# Side-chain swaps in a nanobody against an actinomycete ubiquitin-like domain protein

The target, a ubiquitin-like domain-containing protein from Actinomycetes: MSNAPDQQSEPGKPDQPGSTLEVTVLSPRHPDPVPFSFPNAMTVGEAAQIVADAFGYAPGTPTFKNAAGEVLDRGKPLRGEHVRDGDVLEFVDVGGGV

The starting binder, a 125-residue nanobody: QVQLVESGGGSVQAGGSLRLSCAASGRTSYVLSTAWFRQAPGKERENVAVIRLSDGSAYYAESVKGRFTISRDNAKNTVYLQMNSLKPEDTAVYYCAAAPSPITSTVRESWFLYWGQGTQVTVSS

Here is the predicted structure of the unmutated complex.
């Protein structure tokens, strides 16, 4: 039976083909969620910096929160923080300005 | 950062053709989809076409299907809009815009984070 349409039916092992994650980023600076695609081996910090630059944030040490409210470790790959296709991430501008 | 520069705009009689170009420079590896939008005087800006750069899949607004073709040359970091059978209602400023995700169907303007300055297209009757 192939009628398992939810995201839970494809649990995460690293995706070899394409090697990318498609996520939706929420930010206080943007009224709408914005989809981004990142290499799954990219670090959280690198991905957050791309988002910060795209949204015009000042220099800082940005990261994300996942849907569970956990702040992701900037030093780990997105896949190492268990980010999956379709995840919603909240942009967090930690340490900026000080 | 990503810079987009449009060219190829101009004036043409109805029934004519124009080809617009959108050249991307800077950190172009973050550009995963490129779209053309247009804004006529007194109207809201609307999507005309979008192309996913990885495989060239393209999607069009209904008002331009069959007349406009979006294409890409990834080696030149350039996207084109071939506009045929032009009508006076195609008169607008045309913008190219880039998104950091592959677009598969429906387009929202807010997904496009990098924008060119626009090029005028005028179609006279």
């Amino acid at each position: 039976m192939s009628n398992a349409p939810d995201q839970q039916s494809e649990p995460g092992k690293p995706d070899q083909p394409g090697s990318t994650l498609e996520v939706t980023v929420l930010s206080p600076r943007h009224p709408d969620p914005v989809p981004f695609s990142f290499p799954n081996a990219m670090t959280v910090g690198e991905a957050a910096q791309i988002v910060a630059d795209a949204f015009g944030y000042a220099p800082g040490t940005p990261t994300f929160k996942n849907a569970a409210g956990e702040v992701l470790d900037r030093g780990k790959p997105l896949r190492g923080e268990h980010v999956r296709d379709g995840d919603v991430l909240e942009f967090v501008d930690v340490g900026g300005g000080v | 950062q990503v810079q987009l520069v449009e060219s190829g705009g101009g004036s043409v009689q109805a029934g004519g053709s124009l080809r617009l170009s959108c050249a991307a420079s800077g950190r172009t590896s973050y550009v995963l989809s490129t779209a053309w939008f247009r804004q006529a005087p007194g109207k809201e800006r609307e999507n005309v076409a979008v192309i996913r750069l990885s495989d060239g899949s393209a999607y069009y607004a209904e008002s331009v299907k069959g007349r406009f073709t979006i294409s890409r040359d990834n080696a030149k970091n350039t996207v084109y809009l071939q506009m045929n059978s032009l009508k006076p209602e195609d008169t607008a400023v045309y913008y190219c815009a880039a998104a950091p995700s592959p677009i598969t169907s429906t387009v929202r303007e807010s997904w496009f984070l990098y924008w060119g300055q626009g090029t005028q297209v005028t179609v006279s009757s």

The site combines a target strand (Val34 to Ser37) and a helix (Gln49 to Phe55), bordered by loop residues His30 and Asp32 and a second strand carrying Thr20 and Glu22. Numbering is sequential along each chain and follows no antibody scheme. Every structure and effect here comes from computation, not measurement. Each variant is built on the best design so far, called the working design.

## CDR3 along the target strand

With binder Pro100 swapped to Tyr and Ser101 to Ala, predicted binding is superior to that of the start. Tyr100 keeps proline's contact with target Phe36 and its backbone hydrogen bond to Ser37, and also reaches Ile50. Ala101 gives up a hydrogen bond to the target backbone but still rests against Pro35 and Phe36. Extra nonpolar contact may explain the gain, though neither swap can be credited alone. Both enter the working design.

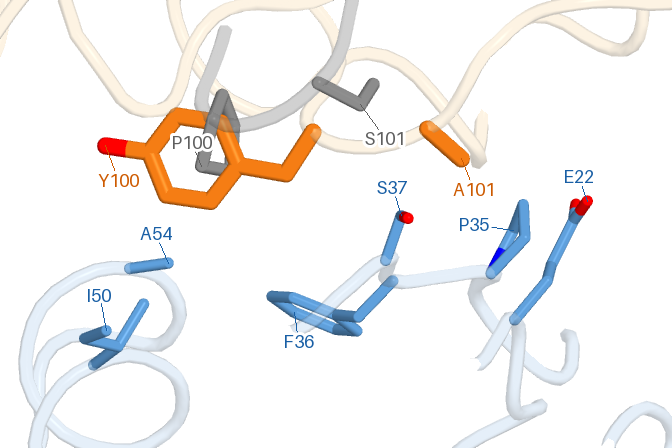
Pro100 to Tyr and Ser101 to Ala, with old side chains gray, new ones orange, and target residues including Pro35, Phe36 and Ile50 blue. The close-ups each come from a single predicted structure, whose polar contacts are dashed; only those that persist from model to model count as bonds in the text.

Introduce Arg52 to Thr with Trp111 to Tyr and you get no real shift in predicted binding. Binder position 52 has no stable contact either way, and either ring at 111 lies against target Pro35. The binder's Arg108 salt bridge to target Asp32 and its Tyr114 contact with target Ala54 disappear without evident net cost. Neither swap is kept.

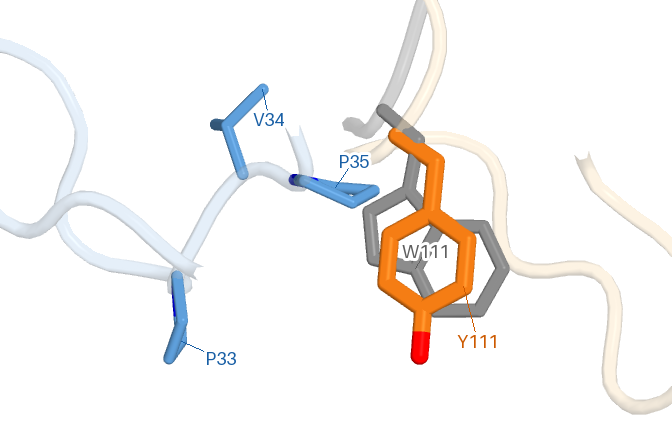
Trp111 to Tyr, beside target Pro33, Val34 and Pro35.

If you swap Tyr30 to Gln and Ser110 to Val, predicted binding goes down sharply. In the working design, Tyr30 touches target Met42 and Ile50, while Ser110 hydrogen-bonds to target Asp32. Valine has no hydroxyl to offer that carboxylate, but the variant cannot be placed reliably on the target, so the cause is uncertain.

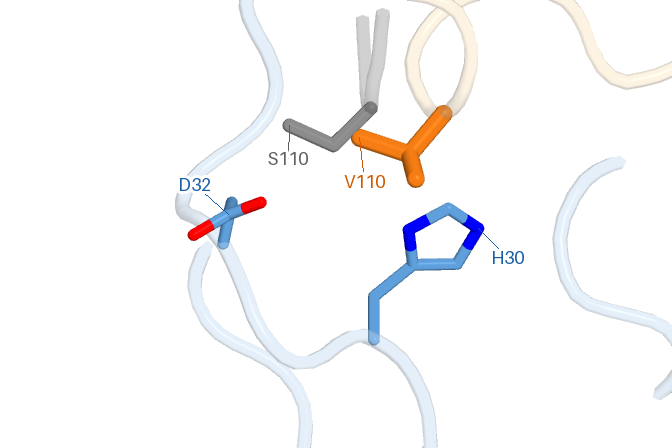
Ser110 to Val, near target His30 and Asp32.

Tyr100 to Lys, evaluated alone, badly hurts modelled binding. No dependable arrangement of the complex emerges. The ring it removes lies against target Phe36 and Ile50, a greasy patch that probably offers little compensation for burying a charge.

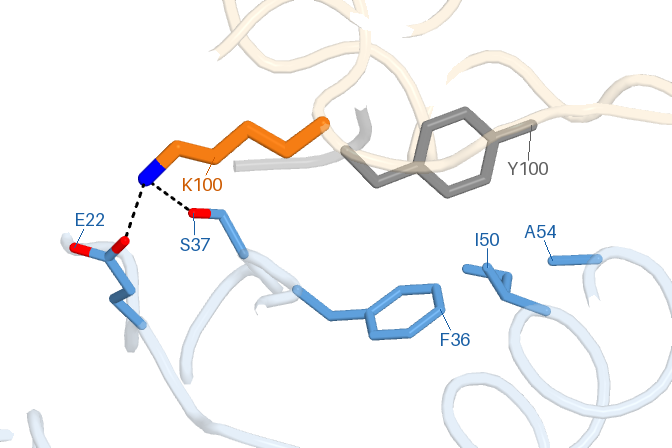
Tyr100 to Lys, with target Phe36, Ser37, Ile50 and Ala54.

## CDR2 and the edges of the site

Arg52 to Tyr with Ala58 to Ser is predicted to leave binding about unchanged. Neither CDR2 position engages the target consistently, before or after, which likely explains the indifference. The working design stays as it is.

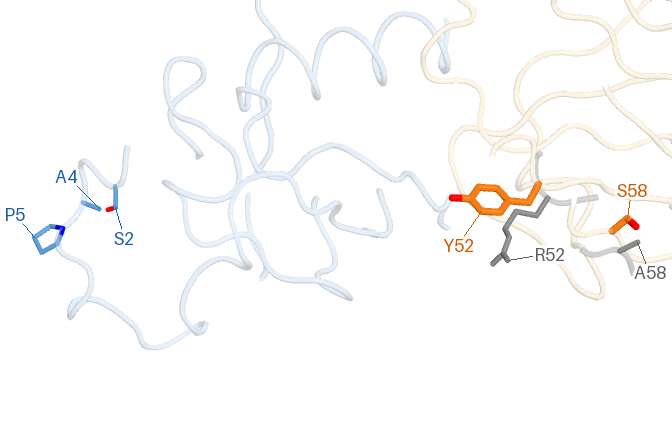
Arg52 to Tyr and Ala58 to Ser, with target Ser2, Ala4 and Pro5.

Set against the working design, the Pro102 to Lys variant has superior predicted binding. Proline only grazes target Glu22 and Ser37. Lysine lies against target Thr20 and hydrogen-bonds to it, while its backbone bonds to Ser37. Replacing proline frees a backbone NH, so the benefit may come partly from the main chain. Binder Leu32 also gains contact with target Ser37, while binder Leu113 loses target Val34. Lys102 is carried forward.

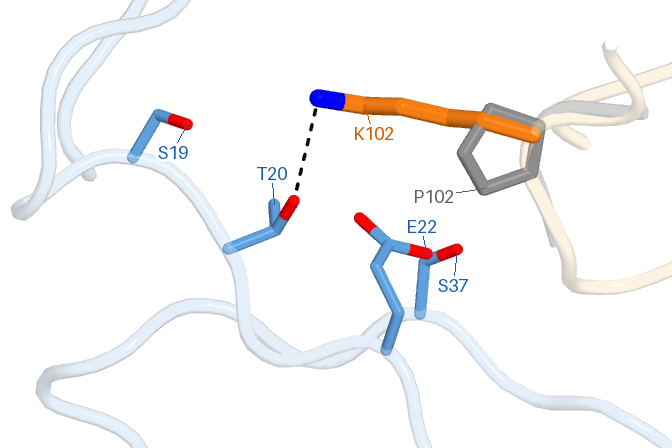
Pro102 to Lys near target Thr20, Glu22 and Ser37, with the old binder overlaid on the new pose.

Introduce Tyr100 to Arg with Lys102 to Phe and you get a steep decline in predicted binding, with no trustworthy placement. Arginine brings a charge to where tyrosine meets target Phe36 and Ile50, echoing the lysine result, and phenylalanine cannot hydrogen-bond to target Thr20 through its side chain. Either could contribute.

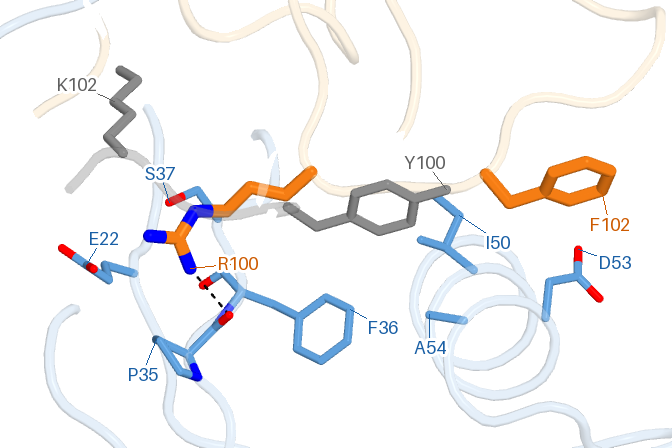
Tyr100 to Arg and Lys102 to Phe, with target Glu22, Phe36, Ser37 and Ile50.

## CDR1 at the helix, CDR3 at the strand

If you swap Arg27 to Met and Ala101 to Leu, expected binding drops a long way. Arg27 forms a salt bridge with target Asp53 that methionine cannot replace, and leucine may be too large for alanine's spot against target Pro35 and Phe36. The modelled complex is too uncertain to show which matters.

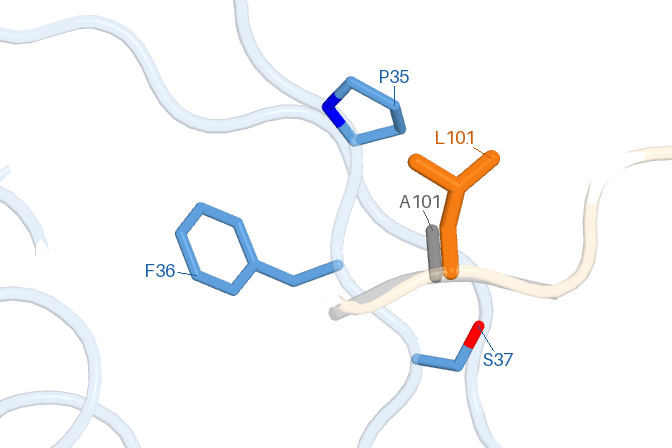
Ala101 to Leu by target Pro35, Phe36 and Ser37, with the variant overlaid on the earlier design's pose.

Evaluated together, Arg27 to Leu and Tyr30 to Gln hurt predicted binding. Leu27 finds nothing to replace the bridge to target Asp53, and Gln30 keeps target Ile50 but loses Met42. Binder Lys102 also stops resting against target Thr20. Since this complex holds together with Gln30, suspicion for the earlier collapse shifts toward Val110.

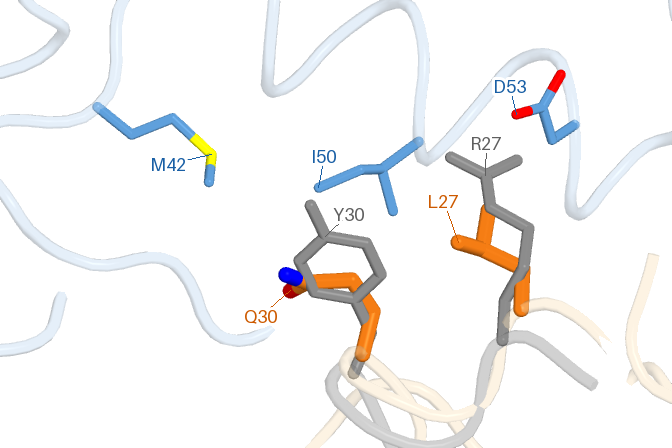
Arg27 to Leu and Tyr30 to Gln, with target Met42, Ile50 and Asp53.

Arg27 to Tyr on its own is predicted to weaken binding. The salt bridge to target Asp53 goes, and the ring finds no lasting partner. This isolates position 27 and suggests that the charge pair is worth having.

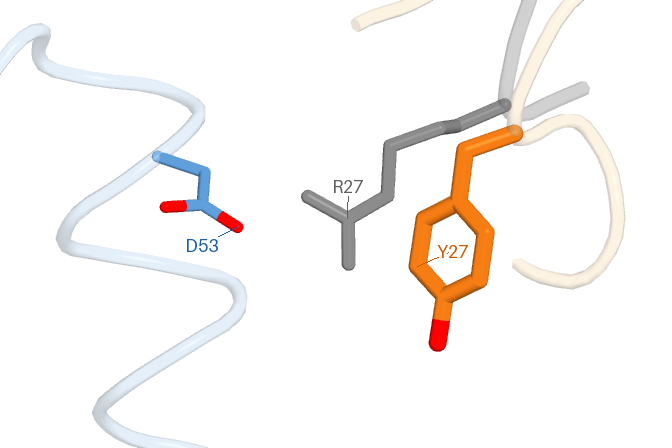
Arg27 to Tyr, with target Asp53.

The variant with Tyr30 to Phe and Ala101 to Phe is computed to be far inferior to the working design. Phe30 holds target Ile50 but not Met42, Phe101 still meets target Pro35 and Phe36, and binder Lys102 loses its packing against target Thr20. These modest changes hardly explain so large a drop. Crowding at 101 would fit both this and the leucine variant, though neither isolates it.

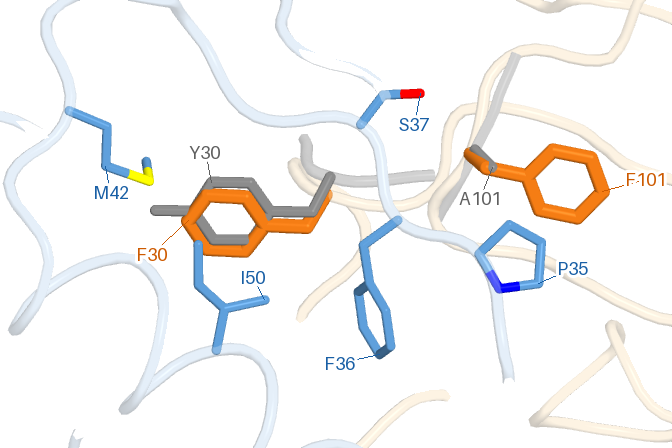
Ala101 to Phe and Tyr30 to Phe, with target Pro35, Phe36, Met42 and Ile50.

## CDR3 between helix and strands

Introduce Tyr100 to His with Tyr114 to Gln and you get an improvement in predicted binding. His100 retains target Phe36 and the backbone bond to Ser37, while trading Ile50 for Ala54. Gln114 replaces tyrosine's packing against target Ala54 with a hydrogen bond to that residue's backbone.

Elsewhere, binder Gln1, Arg27 and Tyr30 all gain contacts with target Asp53. Binder Lys102 and Ser110 lose their hydrogen bonds to target Thr20 and Asp32 respectively, and binder Leu113 leaves target Phe36. A closer fit to the helix may outweigh these losses, but the two swaps cannot be separated. Both join the working design.

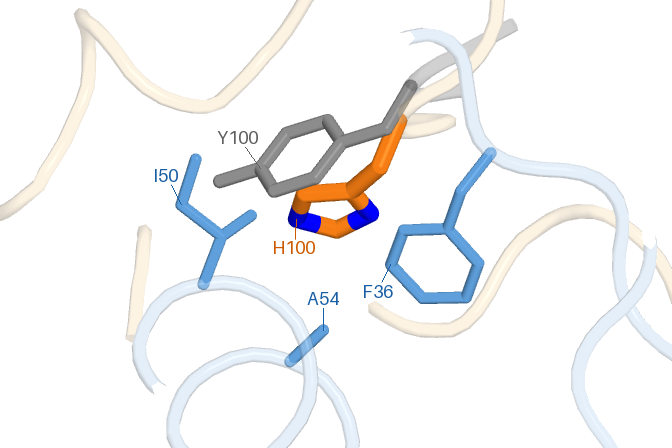
Tyr100 to His, with target Phe36, Ile50 and Ala54.

If you revert Lys102 to Pro, modelled binding goes down. Proline touches target Glu22 and Ser37 but loses the backbone hydrogen bond to Ser37. The bond to target Thr20 is already absent from the working design, which strengthens the case that the main chain is what counts here.

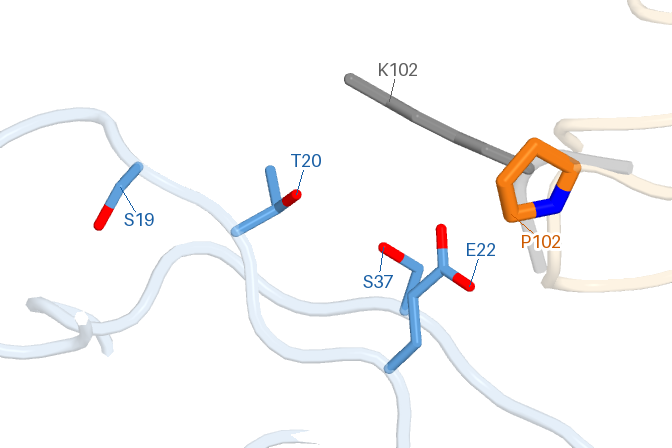
Lys102 to Pro, near target Thr20, Glu22 and Ser37.

Trp111 to Leu, evaluated alone, hurts predicted binding severely. Leucine still touches target Pro35. Farther off, binder Gln1 and Tyr30 each lose a contact with target Asp53, and Tyr30 picks up target Met42. The binder may be settling differently, but the local contacts do not explain the size of the loss.

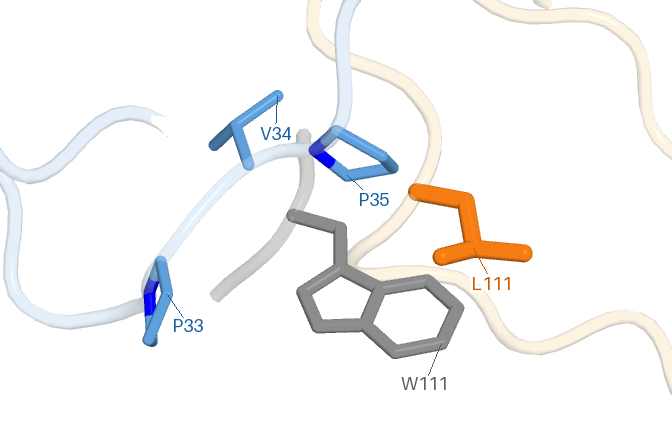
Trp111 to Leu, beside target Pro33, Val34 and Pro35.

## CDR1 and the flanks of CDR3

Binder Tyr30 to His is predicted to leave binding essentially unchanged. The smaller ring keeps target Ile50, while both it and binder Arg27 stop packing against target Asp53. That packing therefore looks dispensable. The working design keeps tyrosine.

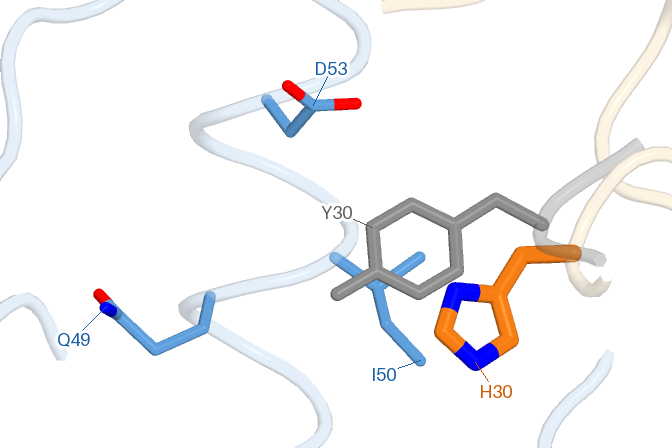
Binder Tyr30 to His, with target Gln49, Ile50 and Asp53.

Set against the working design, Tyr30 to Met with Ser110 to Leu gives far inferior predicted binding. Met30 loses target Ile50 and Asp53, and Leu110 loses serine's backbone hydrogen bond to target His30 and its contact with Asp32. The nanobody shifts, and its Gln1 and Arg27 shed contacts with target Asp53. As with valine, a hydrophobic residue at 110 may suit this polar loop poorly, although position 30 changes in both variants.

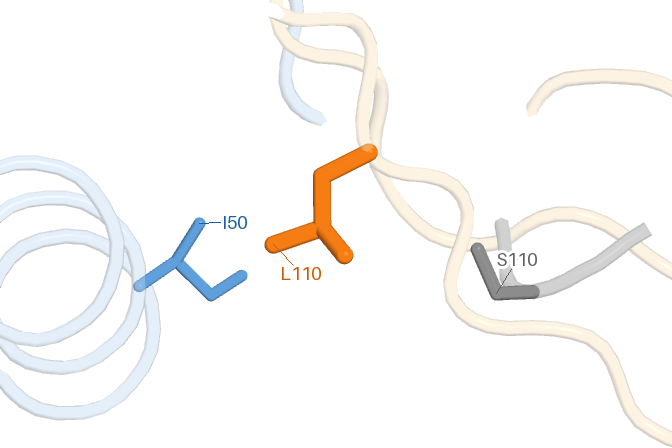
Ser110 to Leu with target Ile50, the old binder overlaid on the new pose.

Introduce Lys102 to Asn with Trp111 to Ser and you get no appreciable shift in expected binding, so neither is adopted. Asn102 preserves the backbone bond to target Ser37, consistent with a main-chain role. Ser111 still touches target Pro35, so a ring is apparently not essential there. The contacts do not reveal why serine is tolerated in this pair while leucine alone is not.

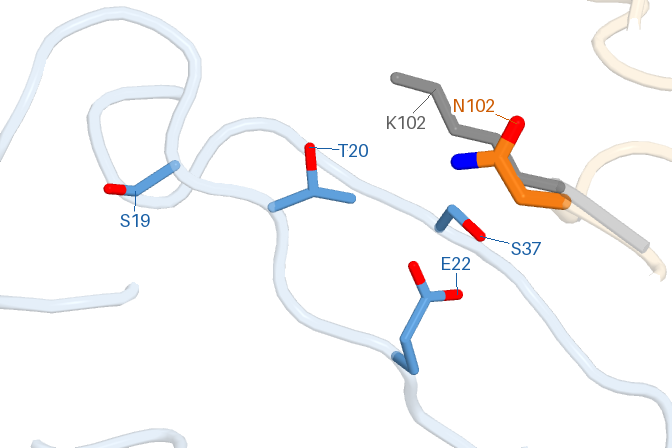
Lys102 to Asn, near target Thr20, Glu22 and Ser37.

If you swap Tyr30 to Thr and Leu32 to Ile, predicted binding stays roughly put. Thr30 keeps target Ile50 but loses Asp53, and Ile32 only brushes target Ser37, where leucine sits more snugly. Binder Lys102 gains a hydrogen bond to target Thr20 and a salt bridge to Glu22, perhaps offsetting those losses. Neither swap is kept.

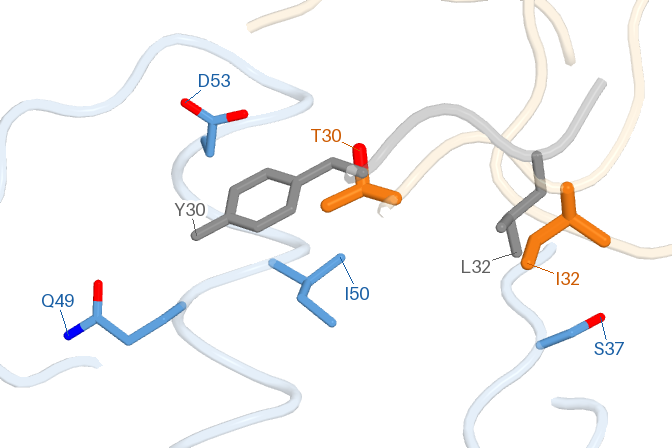
Tyr30 to Thr and Leu32 to Ile, with target Ser37, Ile50 and Asp53.

## The whole interface

The best design carries His100, Ala101, Lys102 and Gln114, and is predicted to bind far better than the start, with a confidently modelled interface: QVQLVESGGGSVQAGGSLRLSCAASGRTSYVLSTAWFRQAPGKERENVAVIRLSDGSAYYAESVKGRFTISRDNAKNTVYLQMNSLKPEDTAVYYCAAAHAKITSTVRESWFLQWGQGTQVTVSS

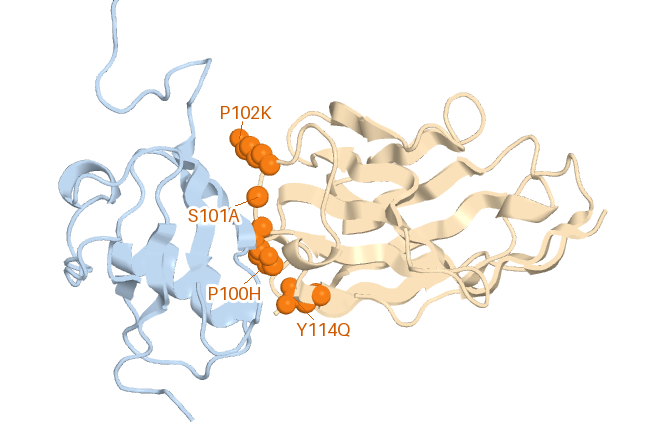
The final complex, with the target pale blue, the binder pale orange, and side chains that differ from the start as orange spheres.

Along the target strand, the predictions favor an uncharged ring at binder position 100 against target Phe36, a small residue at 101 over target Pro35 and Phe36, and a residue with a free backbone NH, such as Lys or Asn, at 102. Positions 100 and 102 both hold target Ser37 through their backbones.

At the helix, they favor binder Arg27 paired with target Asp53 and, alongside His100, Gln114 bonding to the backbone of target Ala54. Binder position 30 accepts Tyr, His or Thr, each touching target Ile50. Binder Gln1 and Leu113 also contact the helix, but no variant tests them.

The predictions argue against long, positively charged side chains at 100, proline at 102, leucine at 111 and giving up Arg27. On the weaker evidence of paired swaps, they also disfavor bulk at 101 and hydrophobic replacements for the small, polar Ser110.